Side-chain swaps in a minibinder against a bacterial SnoaL-like protein

The target was a bacterial SnoaL-like domain-containing protein.

Target sequence: MRRKIIEQFVEAINQQNVPQLIEMMAEDFQFIDTYGKSENKEAMKSGWPGYFEWFPDYQIEIEEYLANESCAVLIGRASGSYLGQAEKQWALPAAWKVVAADQQIKIWQVFCDSKKQLDSMK

Starting binder sequence: SGKEVIMTKEELEELDIILEGLTELNKGHTEAVFNKGEDSKEAKKLIRDLTELLAMLDAMLDYVIERNNQ

Computed backbone of the complex, before any changes:
Amino acid sequence: MRRKIIEQFVEAINQQNVPQLIEMMAEDFQFIDTYGKSENKEAMKSGWPGYFEWFPDYQIEIEEYLANESCAVLIGRASGSYLGQAEKQWALPAAWKVVAADQQIKIWQVFCDSKKQLDSMK
Amino acid sequence: SGKEVIMTKEELEELDIILEGLTELNKGHTEAVFNKGEDSKEAKKLIRDLTELLAMLDAMLDYVIERNNQ
């Protein structure tokens, strides 16, 4: 049940389906970026479309799904191209810590070294 | 797409330490680059620390996955 909800959220990210992402985010949702900065659901209503404007082909590939009673940790890869330009493509290993409850995502936390992504924007 | 790996409480605690460490090192590296430059000794040390922590993460993941397959 919980894994299915998390996989649906990943699929919505991979489809850049902002309406679905907003629907699946709990009212107390937190996005936590790789620097530990937190954004709430209201902020992410703009954050997701803004991110997909920068990386319209953003993709997450999950390679390992680890979990216990309280959370899941996803291990995999992320990729994208700045403004969709092939010469600005990046790919990097990443991890996500995810808390889901009541058929919604409560916490989506990202862990990665974003240097390649940032460099693509130069 | 892989099989779900069930973590013990202790494994999750260890993983959390590593993951939170990555967050702190990313934050510190960004600050070092801004204050001292990308080629500074401070920024380069933090990249080495990140590399070491990523190796620890890989080792931990290998251990947990192998245990789960037994």

All structures and changes in binding were predicted by computation, and none was measured.

The first step made the binder swaps E4M and L19Y. Loop residue E4 had rested against the target's Y65 and A67, and L19, in the first helix, against target F111. Carrying both, the binder was predicted to interact far more weakly than the starting design, which was kept. It could not be placed reliably, so no contacts explained the loss.

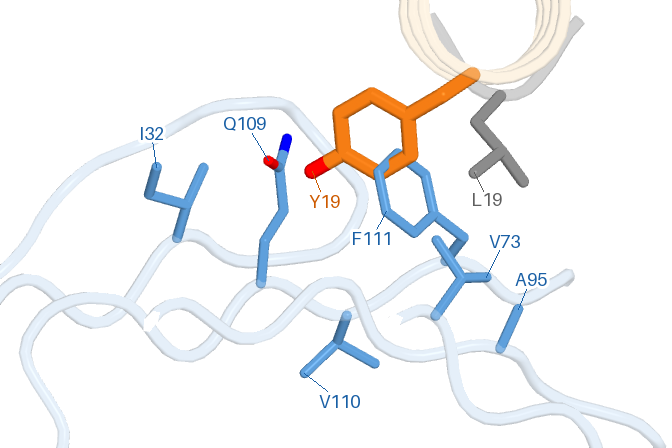
L19Y laid onto the earlier pose near target V73, A95 and F111, with the old side chain gray, the new one orange and target residues blue. Each close-up shows one of several predicted models, with close polar atoms joined by dashes; the text counts only contacts that most of the models share.

Next came H29Y in the first helix and M56E in the second, where neither old residue had a lasting target contact. Predicted binding was about level with the best design so far, and the pair was not kept. Y29 reached target K115 while E56 stayed clear, suggesting that both positions had some freedom.

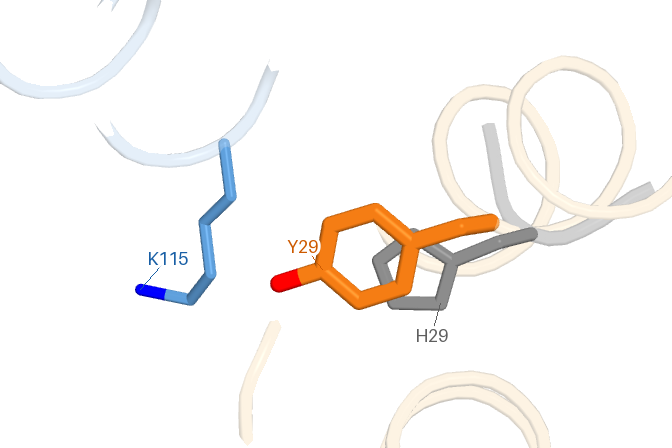
H29Y beside target K115.

L19V and T23K changed first-helix residues that had touched the target's F111 and Y35, respectively. Together they greatly weakened predicted binding and were dropped. No dependable pose emerged, although a shorter side chain and a new charge may have suited these aromatic neighbours poorly.

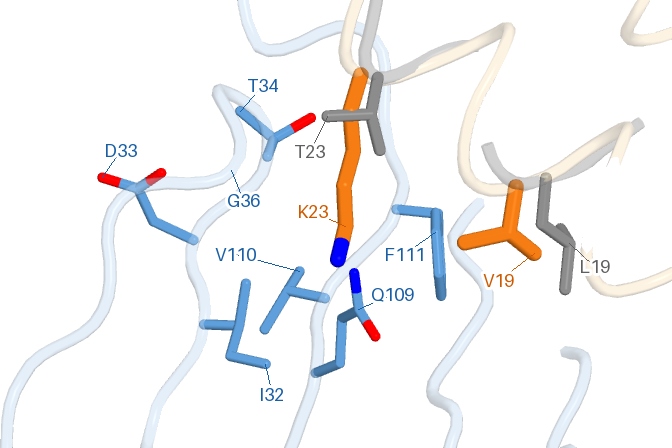
T23K and L19V laid onto the earlier pose near target T34, G36 and F111.

V5L and M7R altered the binder's strand. V5 had made backbone hydrogen bonds with target Y65 and A67, M7 had made one with A67, and both had leaned on target L66. The predicted advantage stayed with the best design so far, by a wide margin. The variant's placement was uncertain, but a charged arginine was plausibly a poor partner for this nonpolar patch.

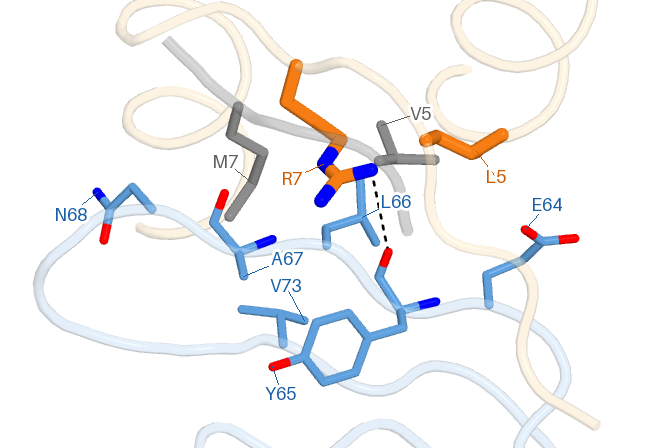
M7R and V5L near target Y65, L66, A67 and V73.

G2D and L15G replaced a loop glycine, whose backbone had hydrogen-bonded to target R3, and a helical leucine that had touched target V73. With these swaps the binder was expected to hold far more weakly, and they were set aside. There was no reliable pose to inspect, though glycine generally removes packing and destabilizes a helix.

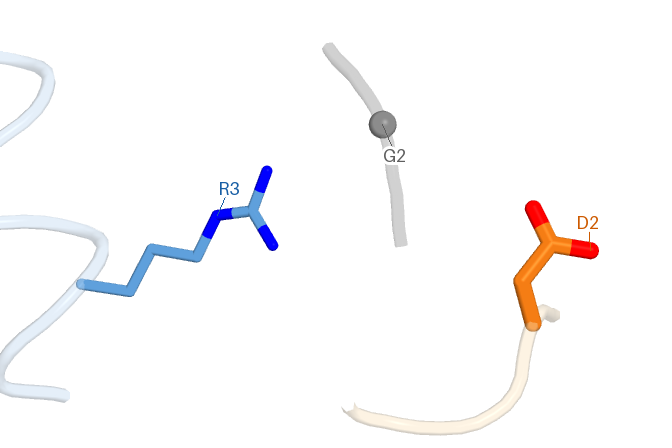
G2D laid onto the earlier pose beside target R3.

G2I changed the same glycine, now alongside N26T. In the first helix, N26 had touched target Y35 and hydrogen-bonded to target T34 and the C112 backbone. The variant was predicted to bind more tightly and became the best design so far. I2 kept the backbone bond and added packing against target I62, E63 and E64. T26 lost the hydrogen bonds but stayed against target Y35, joined by binder T30. The added packing may have outweighed the lost bonds.

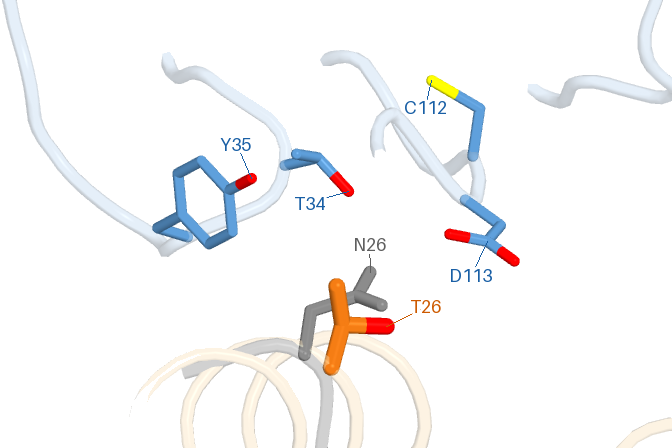
N26T among target T34, Y35, C112 and D113.

I2E and E4A then replaced that isoleucine and the glutamate lying against target Y65 and A67. They sharply weakened modelled binding and were discarded. E2 retained only the backbone bond to target R3, and A4 touched only target Y65. Lost packing was a likely cause, perhaps compounded by a negative charge near target E63 and E64.

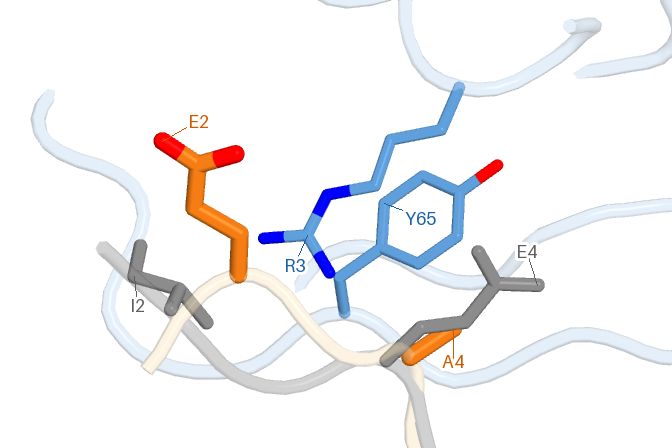
I2E and E4A near target R3 and Y65, with the old binder laid onto the new pose.

M7F and L19M followed. M7 had lain against target L66 and A67, and L19 against target V73 and F111. The prediction heavily favored the best design so far, which was retained. No trustworthy pose showed why, but nonpolar character alone was apparently insufficient at one or both sites.

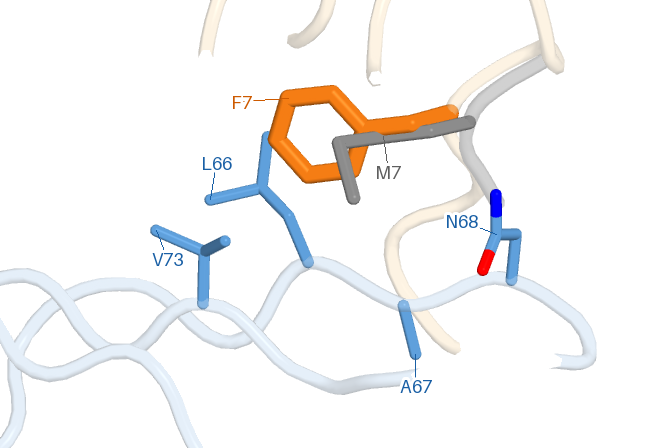
M7F laid onto the earlier pose near target L66, A67, N68 and V73.

D16G and E20V removed two acids from the first helix. D16 had formed a salt bridge with target K97, while E20 had only grazed target Q109. Carrying these swaps, the binder had a far weaker predicted interaction and was not kept. Its pose was unresolved, but glycine could not have preserved the salt bridge and may have loosened the helix.

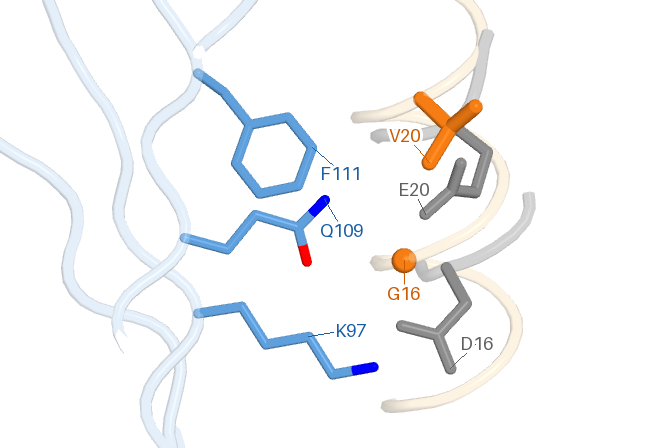
E20V and D16G near target K97, Q109 and F111.

The next step combined L22V, at a first-helix site with no persistent target contact, and T26N, which restored asparagine where threonine had touched target Y35. Binding was computed to be tighter, making this the best design so far. N26 hydrogen-bonded to the backbones of target T34, C112 and S114, and to the T34 and S114 side chains. V22 met target C112, while binder K27 and L50 reached target Y35 and D113, respectively. The smaller valine may have let the amide settle among its partners, though the swaps were not tested separately.

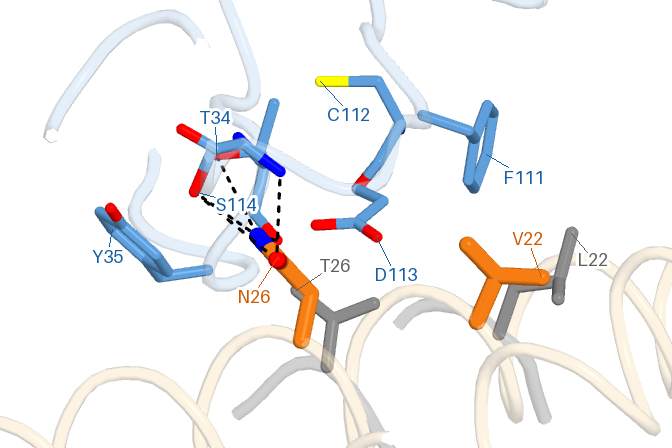
T26N and L22V near target T34, Y35, C112 and S114.

D16Y and K27M replaced the partner of target K97 and the lysine beside target Y35. The pair greatly reduced predicted affinity and was dropped. M27 still touched target Y35, and Y16 lay against target K97 without a salt bridge. Contacts elsewhere were both gained and lost, but the missing charge pair was a plausible cause.

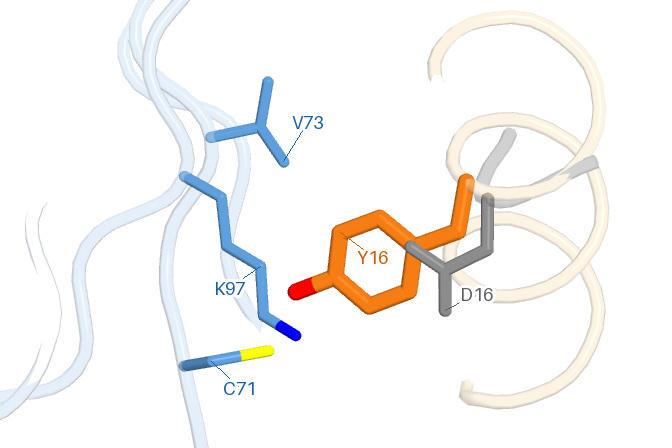
D16Y near target C71, V73 and K97.

L19F and N26Q enlarged the residue on target F111 and the amide bonded to target T34, C112 and S114. The best design so far kept a large predicted lead. F19 additionally reached target V73 and A95, but binder L15 lost its contact with V73, and Q26 made no bonds to target S114. The extra bulk may have disturbed the seating of the helix.

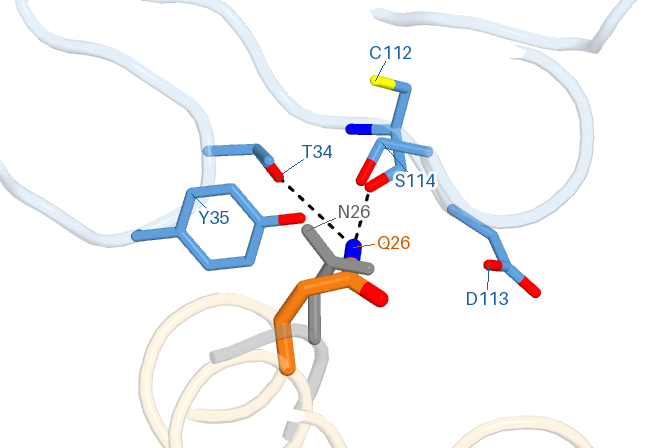
N26Q among target T34, Y35, C112 and S114.

M7Q and T8S changed the strand methionine on target L66 and A67 and a loop threonine that had brushed target N68. With both, the modelled interaction was far weaker, and neither was kept. The new residues made no lasting contact, the binder shifted, and V5 lost its backbone bond to target Y65. Methionine's nonpolar packing had probably helped hold the strands together.

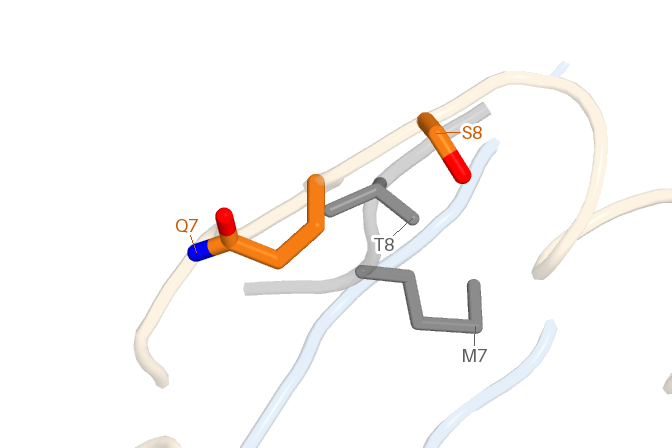
M7Q and T8S, with the old binder laid onto the new pose.

I2G removed the side chain lying on target I62, E63 and E64, while V64I enlarged a second-helix residue touching target L66. This variant was expected to bind more tightly and became the best design so far. G2 kept only the bond to target R3, I64 stayed on target L66, and V22 lost touch with target C112. The contacts did not explain the gain, although isoleucine may have filled the space beside target L66 better.

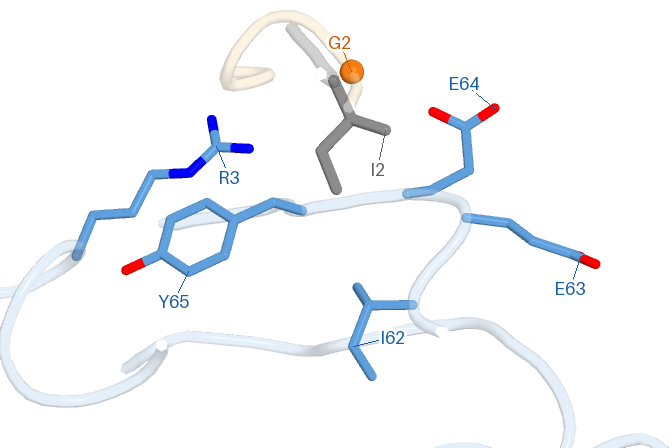
I2G near target R3, I62, E63 and E64.

T30V and L61F altered one residue in each helix. T30 had touched target Y35, and L61 target L66 and I75. The swaps left predicted binding about as it was and were not adopted. V30 added target L118, and F61 added target V73 and A95, so wider contact did not necessarily mean a better fit.

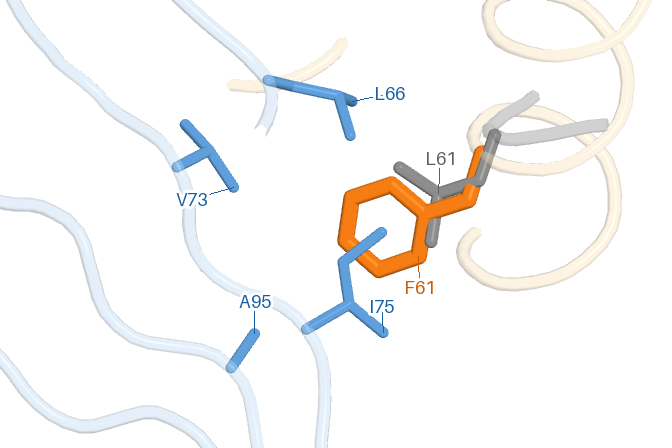
L61F near target L66, V73, I75 and A95.

N26H and H29Y changed the asparagine bonded to target T34, C112 and S114 and the histidine now resting on target K115. The predicted advantage went to the best design so far, which stood. Y29 kept its neighbour, while H26 touched target Y35 and D113 and bonded only to target S114. Because H29Y had been tolerated in an earlier pair, the lost bonds at position 26 were the likelier cause.

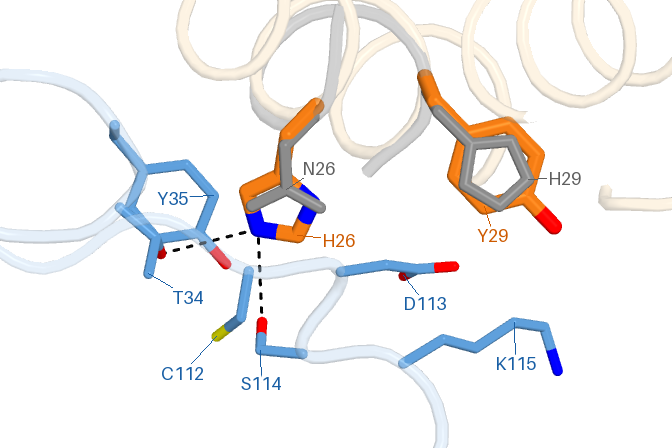
N26H and H29Y near target Y35, D113, S114 and K115.

L12I and L19W replaced first-helix leucines lying against target C71 and F111, respectively. Carrying them, the binder was predicted to interact far more weakly and was set aside. I12 kept its contact and W19 spread onto target V73 and K97, but N26 lost its bonds to target S114. The large ring may have displaced the helix.

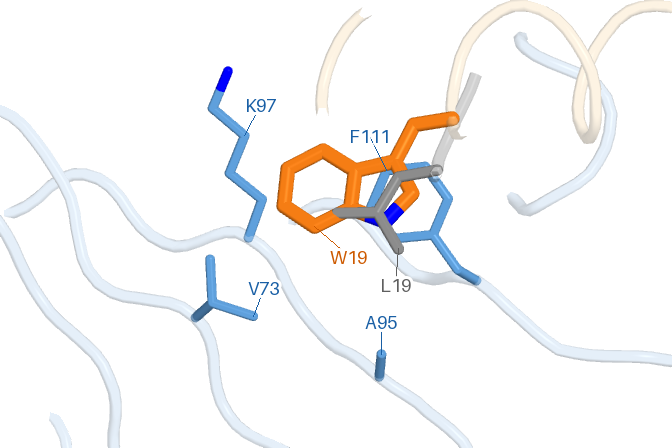
L19W near target V73, A95, K97 and F111.

L19F and N26H were then paired, again changing the leucine on target F111 and the asparagine bonded to target T34, C112 and S114. Predicted binding was far looser, and the pair was dropped. F19 added target V73 and A95, H26 bonded only to the target's C112 backbone, and binder H29 and T30 lost their packing. The loss exceeded that of the previous N26H pair, hinting that phenylalanine carried its own cost.

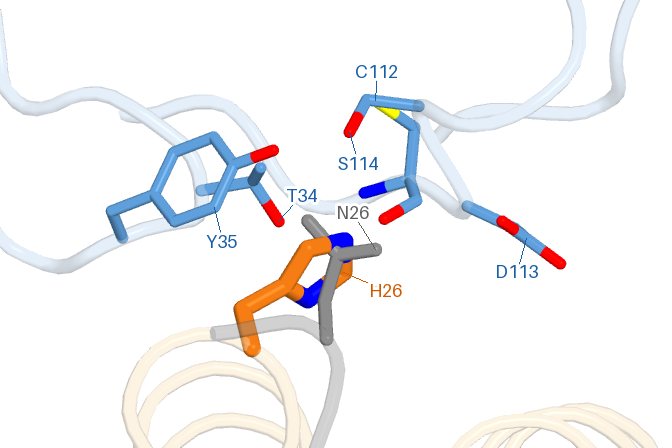
N26H among target T34, Y35, C112 and S114.

L12K and E20V replaced the leucine on target C71 and a glutamate that had skimmed target Q109 and F111. They greatly weakened computed binding and were not kept. K12 still touched target C71 but lay close to target K97, V20 made no stable contact, and N26 lost its bonds to target S114. Repulsion between the lysines probably contributed.

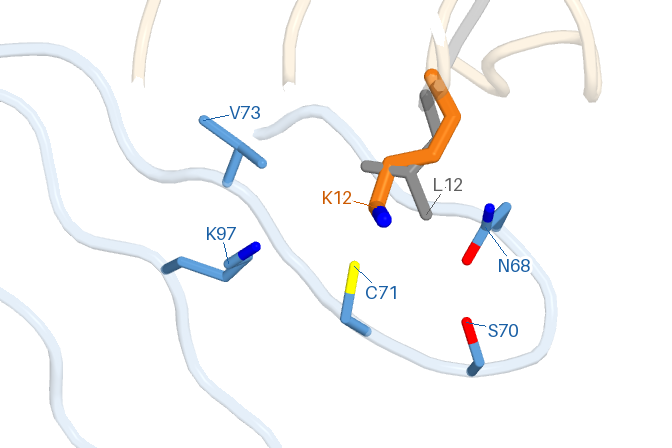
L12K near target C71, V73 and K97.

The best design overall came from the I2G and V64I step. Since positions 2 and 26 had returned to their original residues, it differed from the start only by L22V and V64I. It was predicted to bind far better than the start, with a confidently modelled interface.

Final binder sequence: SGKEVIMTKEELEELDIILEGVTELNKGHTEAVFNKGEDSKEAKKLIRDLTELLAMLDAMLDYIIERNNQ

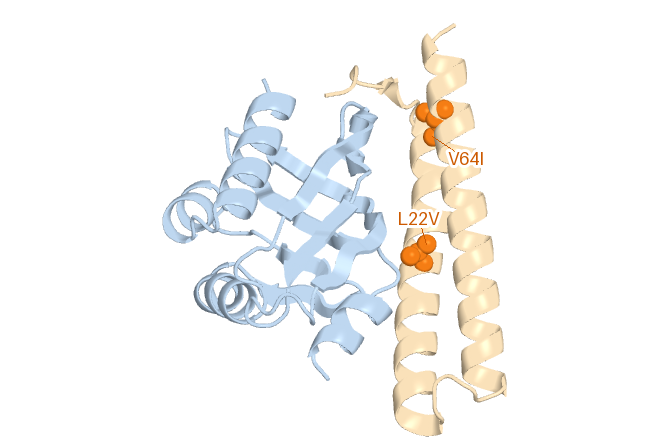
The final complex, with the target pale blue, the binder pale orange and the L22V and V64I side chains as orange spheres.

The predictions favored a binder whose strand paired with target Y65 and A67 through V5 and M7, with methionine's flexible, nonpolar side chain at position 7. They favored aliphatic residues over the target's sheet: L12 on target C71, L15 on target V73, L19 on target F111, and L61 and I64 on target L66. The preferred polar partners were aspartate at 16, opposite target K97, and asparagine at 26, accompanied by valine at 22, bonding to target T34, C112 and S114. Binder T23, K27 and T30 covered target Y35. Position 2 accepted glycine or isoleucine, and positions 29, 30, 56 and 61 appeared tolerant.

Because the swaps came in pairs, the cautions were inferences. The predictions disfavored replacing L19 with smaller, more flexible or aromatic residues, putting polar or aromatic residues at 7, and enlarging N26. They also went against an acid at 2, glycine at 15, loss of the acid at 16, and a positive charge at 12 beside target K97.